The target is an NAD(P)H-dependent oxidoreductase.

Target sequence: MNKQIKVLAFAGGLRRGSYNKALVRCALEECPSNLSIEVFDLEGIPPYNADNEQTPPQSVKDFKDRIRQADALLMATPEYNCSISGVLKNAIDWASRPKEGNPLQGKPVAIMSASTGRFGGVRAQMHLRHCFVFLDMHSINEHQLMLSDAANNVDAKGRVTNEKTHQLMRQLLDALATWTIKLQYQP

Starting binder: SRRERKMEQLAQIVEILLKIWREMEGPTDDDKQWLHDAIVFFTQEAREFGLSEEDAQELMDRLAALEAQ

Predicted structure:
């Protein structure tokens, strides 16, 4: 039986032409045959409000359901103010609320980031990894995918042109598949 | 245990930061200061969750070696 591992991917950048959307596109291009990647658009998730925690918006219920159905997660983030985007953090805050369970807990996850800066989103990735520690998520630690100088490494069609980034993407996705299988087979 | 997993994950963040510093070309003083503070912070947090004094000192020794370059 050659069951494909279901990966849910989402990017913290909403704007058209986002370099983090280019990374998601790269992931789809480099996807190994044992994974399927589905993309979820975070745009429809409203700002978190604890007053609505017991009656969450339908977009939040949908997002949590898709996370629950996924075997693993792939998150793309820009770096804003040395941290992850507000869009991404908001989605995580909603998804982690206990109403109908926290589907993030125990989930294998890979991170990728792109920025025009020289760091390629390293600070954002470390902040996100810190969240994962306390959400009990299982991040990929062996490979870091950070696309620096993104303006010179994404073409006019929104495709990543940097071959090293394509190689790192393949490595990251292969590691995510292996890790997910390992976690499914542990008692 | 969940506590051990937190310790291990926090230590892995330190390993990633050490790798990033080692591979960085032309880091500024501000880059180095940020990396230093982050490595110290996460090492201390890992100690909170059970990282041994020996292992914490090893991470700090590696930080010191990078700073001496």
């Amino acid at each position: 039986m050659n069951k494909q591992i279901k990966v849910l991917a989402f990017a913290g950048g909403l704007r058209r032409g986002s370099y983090n959307k280019a990374l998601v596109r790269c992931a789809l291009e480099e996807c190994p045959s044992n994974l399927s990647i589905e993309v979820f658009d975070l745009e429809g998730i409203p700002p978190y409000n604890a007053d609505n925690e017991q009656t969450p918006p339908q977009s939040v219920k949908d997002f949590k359901d898709r996370i629950r159905q996924a075997d693993a997660l792939l998150m793309a983030t820009p770096e804003y103010n040395c941290s992850i985007s507000g869009v991404l953090k908001n989605a995580i805050d909603w998804a982690s609320r206990p109403k109908e369970g926290n589907p993030l807990q125990g989930k294998p996850v890979a991170i990728m980031s792109a920025s025009t800066g020289r760091f390629g989103g390293v600070r954002a990735q470390m902040h996100l990894r810190h969240c994962f520690v306390f959400l009990d998520m299982h991040s990929i630690n062996e490979h870091q995918l950070m696309l620096s100088d993104a303006a010179n490494n994404v073409d006019a069609k929104g495709r990543v042109t940097n071959e090293k980034t394509h190689q790192l993407m393949r490595q990251l996705l292969d590691a995510l598949a292996t890790w997910t299988i390992k976690l499914q087979y542990q008692p | 245990s969940r506590r051990e997993r937190k310790m291990e994950q926090l230590a892995q963040i330190v390993e990633i930061l050490l790798k990033i510093w080692r591979e960085m070309e032309g880091p500024t003083d501000d880059d180095k200061q940020w990396l230093h503070d982050a490595i110290v912070f996460f090492t201390q947090e890992a100690r909170e969750f059970g990282l041994s004094e020996e292992d914490a000192q090893e991470l700090m020794d590696r930080l010191a070696a990078l700073e001496a370059q």

None of these binders has been made or assayed, so every structure and every effect on binding is a prediction.

## Trial 1: K6L

Lys6, in the binder's first helix, lies against the target's Val133 and Phe134. With leucine in its place, the modelled interface deteriorates, and the starting design remains the reference.

Leu6 touches the same two residues, and the binder's Arg2 gains a hydrogen bond to the backbone of Phe134. Leucine looks like a natural partner for this nonpolar patch, and the contacts don't explain why it does worse.

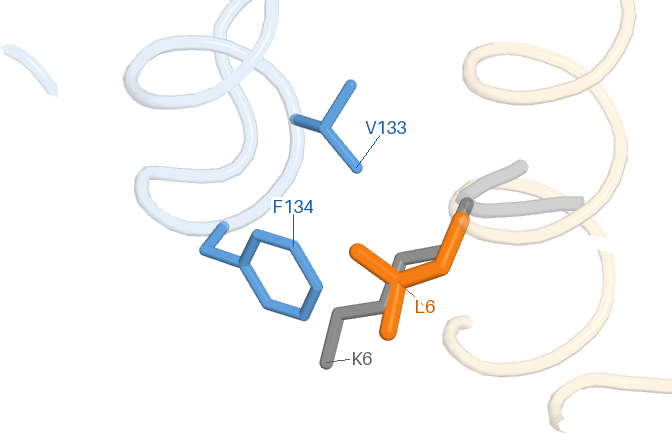
K6L beside the target's Val133 and Phe134, with the old side chain in gray, the new one in orange and target residues in blue. Each close-up shows one of several predicted models, with close polar atoms joined by dashes; only those that persist from model to model count as bonds in the text.

## Trial 2: R2Y/Q12L

Both positions are in helix 1. Arg2 only grazes the target's Gln105, Phe134 and Asp136, while Gln12 rests against its Asn141. The pair is predicted to weaken binding greatly.

Tyr2 finds no lasting partner, Leu12 stays on Asn141, and the binder's Trp34 picks up the target's Val122. Removing a positive charge near Asp136 could hurt, as could putting a hydrocarbon beside the polar Asn141, but this trial can't separate the two.

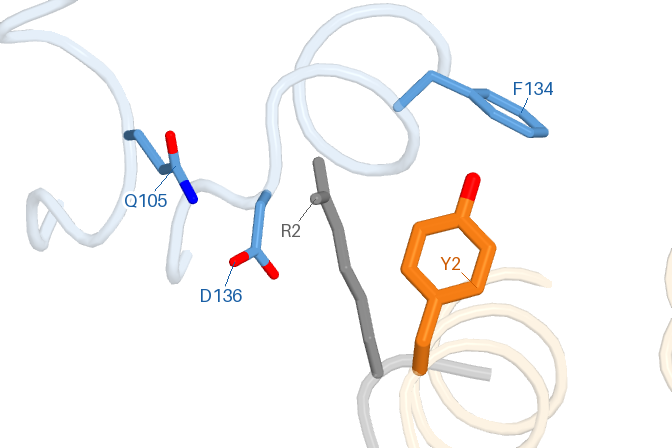
R2Y, shown with the target's Gln105, Phe134 and Asp136.

## Trial 3: P27L

Pro27 sits in the loop between the binder's first two helices, where it just brushes the target's Arg118. Substituting leucine improves the modelled interface, and this design becomes the reference.

Leu27 reaches the target's Phe119, and so does Leu35 from binder helix 2. The likely benefit is more nonpolar surface around that aromatic ring. Releasing proline's constraint on the backbone may also let the loop settle differently.

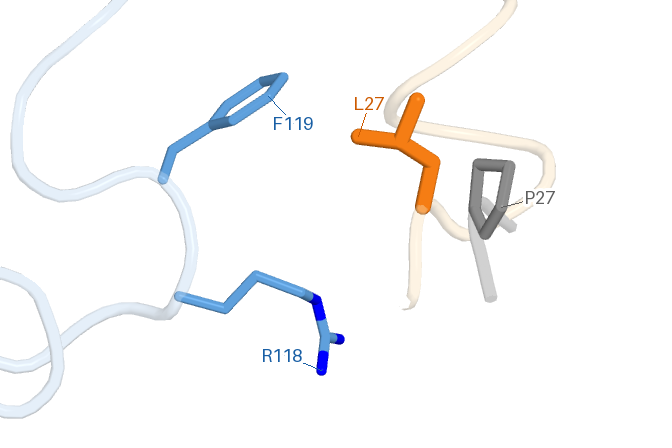
P27L, shown with the target's Arg118 and Phe119.

## Trial 4: I13D/W34E

Ile13 in helix 1 leans on the target's Arg129, and Trp34 in helix 2 covers its Arg123 and Met126. Making both acidic has a strongly negative predicted effect.

The binder can no longer be placed reliably, so there are no new contacts to interpret. Acids next to arginines sound attractive, but an arginine also offers a long stem and a flat face for packing. The substitutions probably give up that packing and add charges that are costly to bury, though the share of each is unknown.

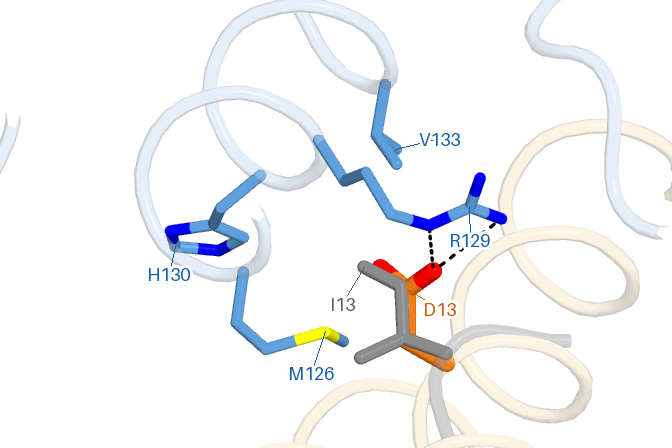
I13D, shown with the target's Met126, Arg129, His130 and Val133.

## Trial 5: L27K

The reference's Leu27, in the loop, is in contact with the target's Phe119. Lysine here is predicted to be harmful, so leucine stays.

Lys27 makes no persistent contact. The binder's Asp31 gains a salt bridge to the target's Arg123, while its Lys19 loses a hydrogen bond to the backbone of the target's Glu142. Since lysine also frees the backbone from proline, leucine's advantage seems to involve its nonpolar side chain. A positive charge may also be unwelcome near the target's Arg118.

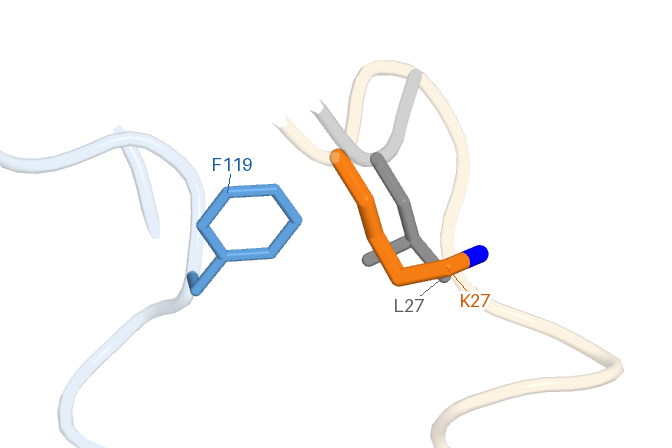
L27K, shown with the target's Phe119.

## Trial 6: R2L

Arg2, at the start of helix 1, has only glancing contact with the target's Gln105 and Asp136. Leucine is predicted to be harmless but no better, and it isn't kept.

Leu2 settles against Asp136, with no charge to pair with it. Arginine therefore appears dispensable here, which suggests that trial 2 suffered from Q12L or from tyrosine in particular, more than from the missing charge.

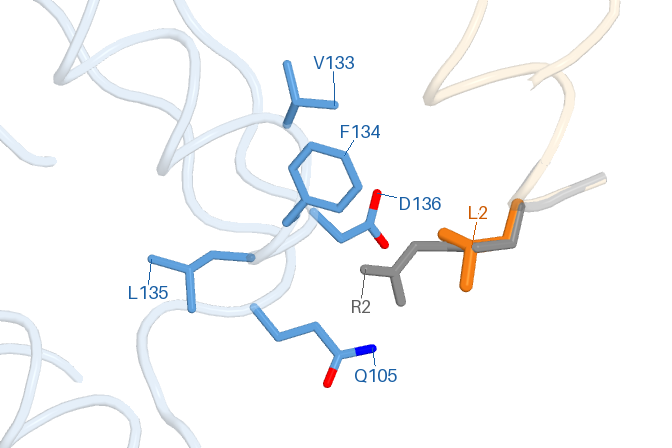
R2L, shown with the target's Gln105 and Val133 through Asp136.

## Trial 7: K19S/W34D

Lys19 in helix 1 hydrogen-bonds to the target's Gln144 and to the backbone of its Glu142. Trp34 in helix 2 lies across the target's Arg123 and Met126. With serine and aspartate in these places, the modelled interface deteriorates sharply.

Ser19 holds on to nothing, Asp34 hardly reaches Arg123, and the binder's Leu35 comes away from the target's Phe119. Both new side chains are probably too short to span the gap. Trp34 has now been replaced in two very poor designs, which points to its importance, although neither tests it alone.

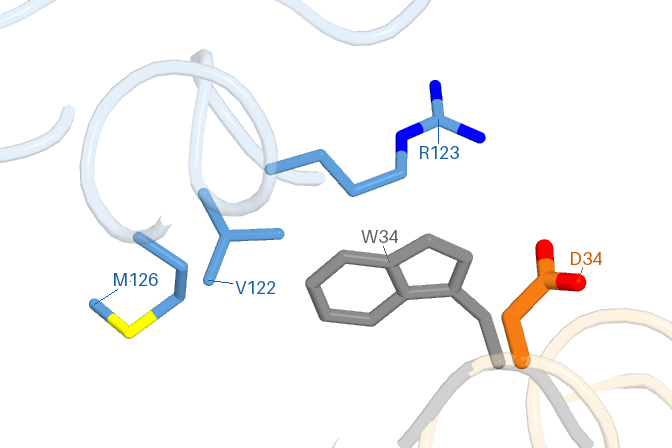
W34D, shown with the target's Val122, Arg123 and Met126.

## Trial 8: Q9M/F41L

Gln9 in helix 1 touches the target's Val133 and hydrogen-bonds to the backbone of its Met137. Phe41 in helix 2 meets the target's His130. Together, the substitutions are predicted to weaken binding.

Met9 keeps Val133 and adds the target's Phe132, but it has no amide to make the hydrogen bond. Leu41 drops out of the interface. Either the lost backbone bond or the lost aromatic contact with histidine could account for the result.

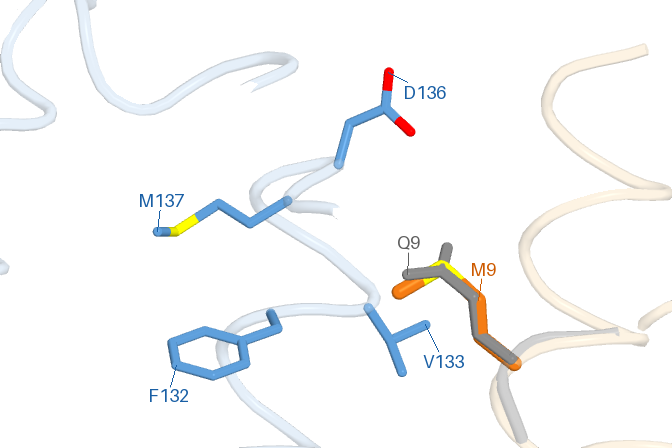
Q9M, shown with the target's Phe132, Val133, Asp136 and Met137.

## Trial 9: I13E/T28Q

Ile13 sits against the target's Arg129, whereas Thr28 in the binder's loop has no regular partner. The predicted effect of the pair is large and negative.

Glu13 still touches Arg129 but forms no salt bridge with it. Gln28 reaches the target's Arg118, and the binder's Arg2 pairs with the target's Asp136, while Lys19 lets go of the target's Glu142. An unpaired carboxylate in a nonpolar spot is the likelier problem and would fit trial 4, but T28Q can't be excluded.

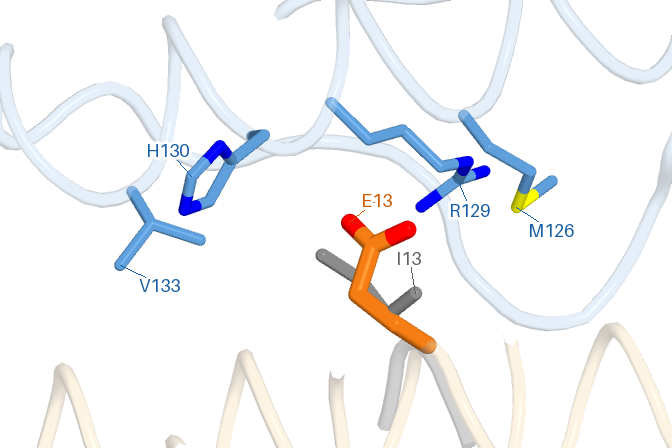
I13E, shown with the target's Met126, Arg129, His130 and Val133.

## Trial 10: E45V

Glu45 in helix 2 hydrogen-bonds to the target's His130 and lies against both that ring and the target's Phe134. Valine is predicted to be very harmful.

Val45 keeps none of these contacts, and the binder's Lys19 again loses its bond to the target's Glu142. Glutamate apparently supplies both reach and a polar tip for the histidine. Valine has neither, and its branching next to the backbone is also less suited to a helix.

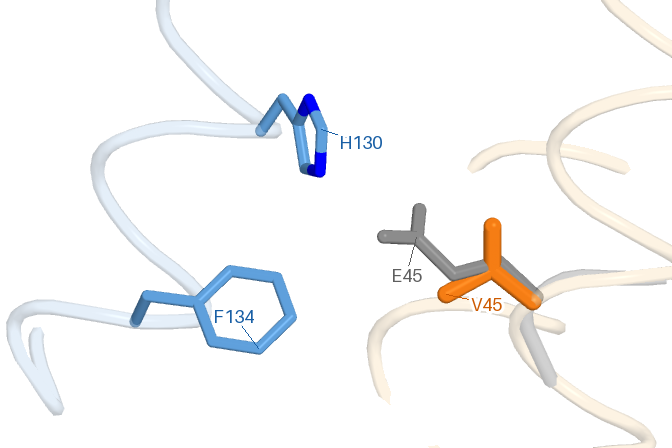
E45V, shown with the target's His130 and Phe134.

## Trial 11: L10F

Leu10 in helix 1 contacts the target's Val133. Enlarging it to phenylalanine leaves predicted binding about the same, and the reference stands.

Phe10 spreads across the target's His130, Val133 and Phe134, but the binder's Glu45 loses both its hydrogen bond and its packing with His130. The two side chains seem to compete for the histidine, so the gain and the loss may cancel.

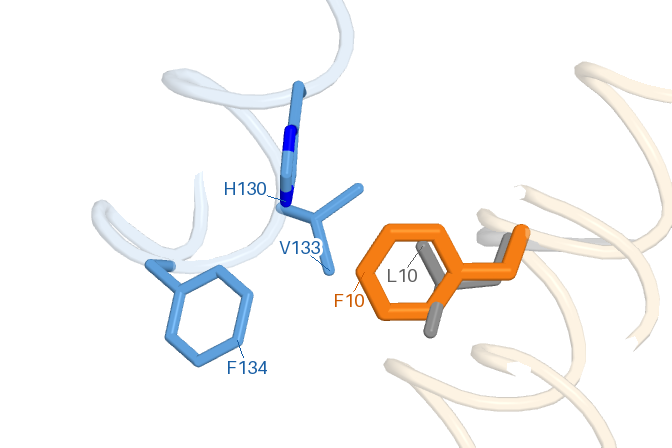
L10F, shown with the target's His130, Val133 and Phe134.

## Trial 12: Q12N/L17F

In helix 1, Gln12 touches the target's Asn141 and Leu17 touches its Met126. Shortening one while enlarging the other makes the modelled interface deteriorate badly.

Each new residue keeps the same partner, but other contacts go. The binder's Ile16 leaves Asn141, Trp34 leaves Met126, and Lys19 loses its bond to the target's Glu142. Phe17 may crowd the area around Met126. Gln12 has also been replaced in two very poor designs now, so neither substitution can take the blame alone.

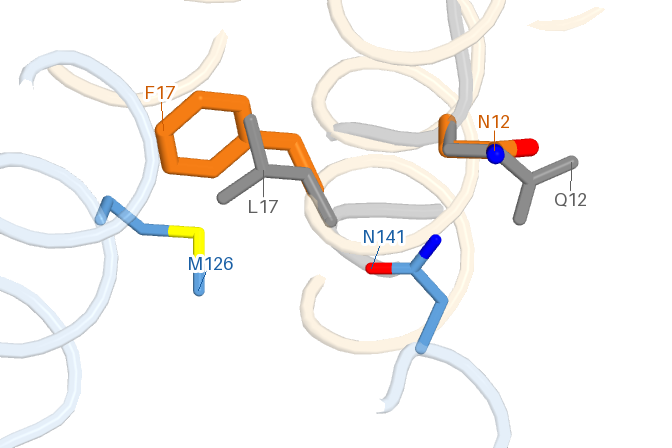
Q12N and L17F, shown with the target's Met126 and Asn141.

## Trial 13: K6I/D31E

Lys6 in helix 1 lies on the target's Val133 and Phe134. Asp31 in helix 2 touches the target's Phe119, but in the reference it lacks the salt bridge to the target's Arg118 that it had at the start. The pair is predicted to strengthen binding, and both substitutions join P27L in the new reference.

Ile6 keeps the same partners as lysine. Glu31 stays on Phe119 and restores the salt bridge, and the backbone of the binder's Glu25 hydrogen-bonds to Arg118 as well. Glutamate's extra methylene plausibly gives it the reach it needs. Ile6 may contribute too, but neither is tested alone, and K6L shows that nonpolar character at position 6 isn't enough.

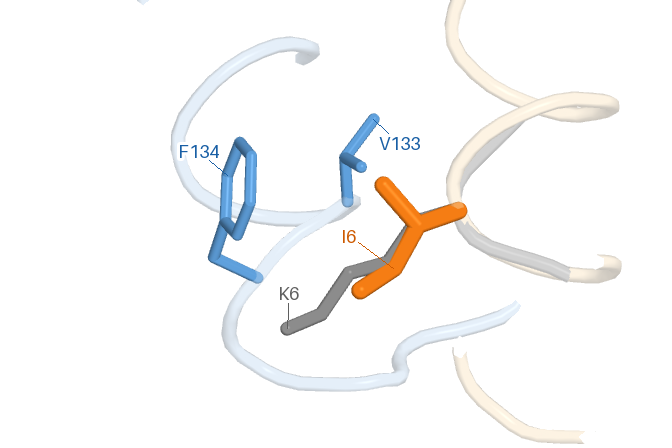
K6I, shown with the target's Val133 and Phe134.

## Trial 14: I13Y

Ile13, in the middle of helix 1, still rests on the target's Arg129. Tyrosine is predicted to weaken binding by a wide margin, so isoleucine stays.

Tyr13 touches the target's Met126, Arg129 and Val133, and hydrogen-bonds to the backbone of Arg129. The binder's Gln12 gains a hydrogen bond to the target's Asn141, and Phe42 reaches Met126. However, Ile16 loses Met126, and Glu45 loses the target's Phe134. The ring probably makes its contacts by displacing its neighbors. Taken with the two acidic variants, this suggests a site that needs a compact, nonpolar side chain.

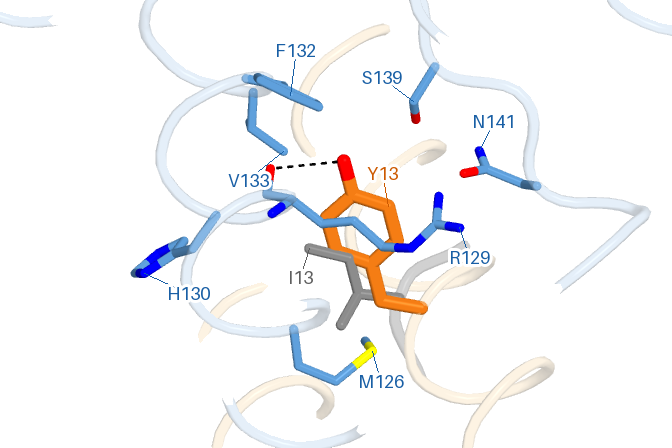
I13Y, shown with nearby target residues including Met126, Arg129 and Val133.

## Trial 15: I16V/M24F

Ile16 in helix 1 contacts the target's Met126, Arg129, Asn141 and Gln144. Met24 in the loop touches the target's Arg118 and Phe119. The predicted effect is roughly neutral, and neither substitution is carried forward.

Val16 retains all of isoleucine's partners, while Phe24 keeps only Phe119. The binder's Ile20 gains the target's Met146, and Gln12 loses Asn141. Both positions may tolerate a modest change among nonpolar residues, or the two effects may offset each other.

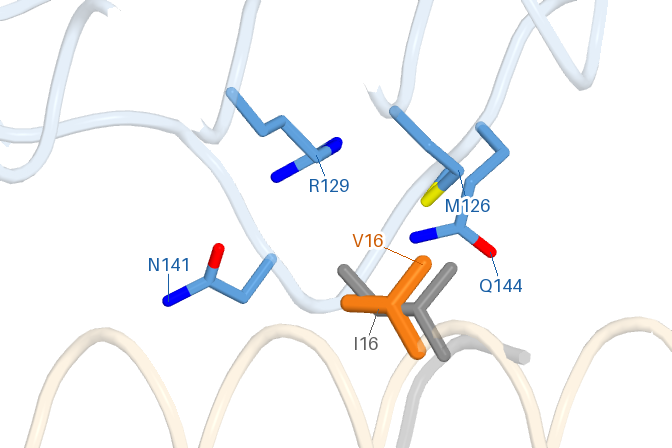
I16V, shown with the target's Met126, Arg129, Asn141 and Gln144.

## What this target wants

The best design is K6I/P27L/D31E, from trial 13. Its modelled interface is confidently placed and far better than the starting one.

Final binder: SRRERIMEQLAQIVEILLKIWREMEGLTDDEKQWLHDAIVFFTQEAREFGLSEEDAQELMDRLAALEAQ

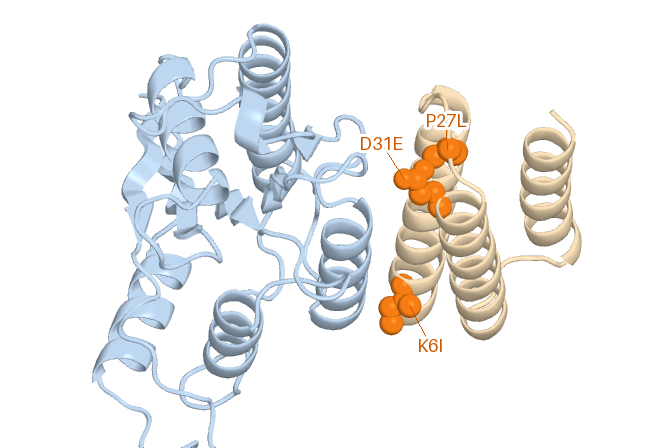
The final complex, with the target in pale blue, the binder in pale orange and the side chains that differ from the start as orange spheres.

The predictions favor close, largely nonpolar packing along the target's helical stretch from Val122 to Phe134. The binder supplies it with Ile6, Leu10, Ile13, Ile16, Leu17 and Ile20 from helix 1, and Trp34, Phe41, Phe42 and Phe49 from helix 2. Position 13 does best with isoleucine, while paired substitutions suggest keeping a large aromatic at 34.

Around the target's Phe119, the models favor nonpolar residues such as the binder's Met24 and Leu35. Leucine is preferred at 27, although it isn't among the final model's steady contacts. The target's Arg118 takes hydrogen bonds from the binder's loop backbone and a salt bridge from Glu31.

The other polar contacts also appear to depend on reach. The clearest case is the binder's Glu45, bonded to the target's His130. Gln9 and Lys19, which bond to the target's backbone at Met137 and Glu142, look worth keeping on less direct evidence, as does Gln12 beside the target's Asn141. Arg5 and Arg2 both pair with the target's Asp136, though Arg2 seems optional.

The predictions argue against putting acids at 13 or 34 merely because arginines are nearby, against lysine at 27, and against shortening side chains that bridge to the target. Extra bulk also calls for caution, since the new contacts of a larger ring can come at the expense of its neighbors.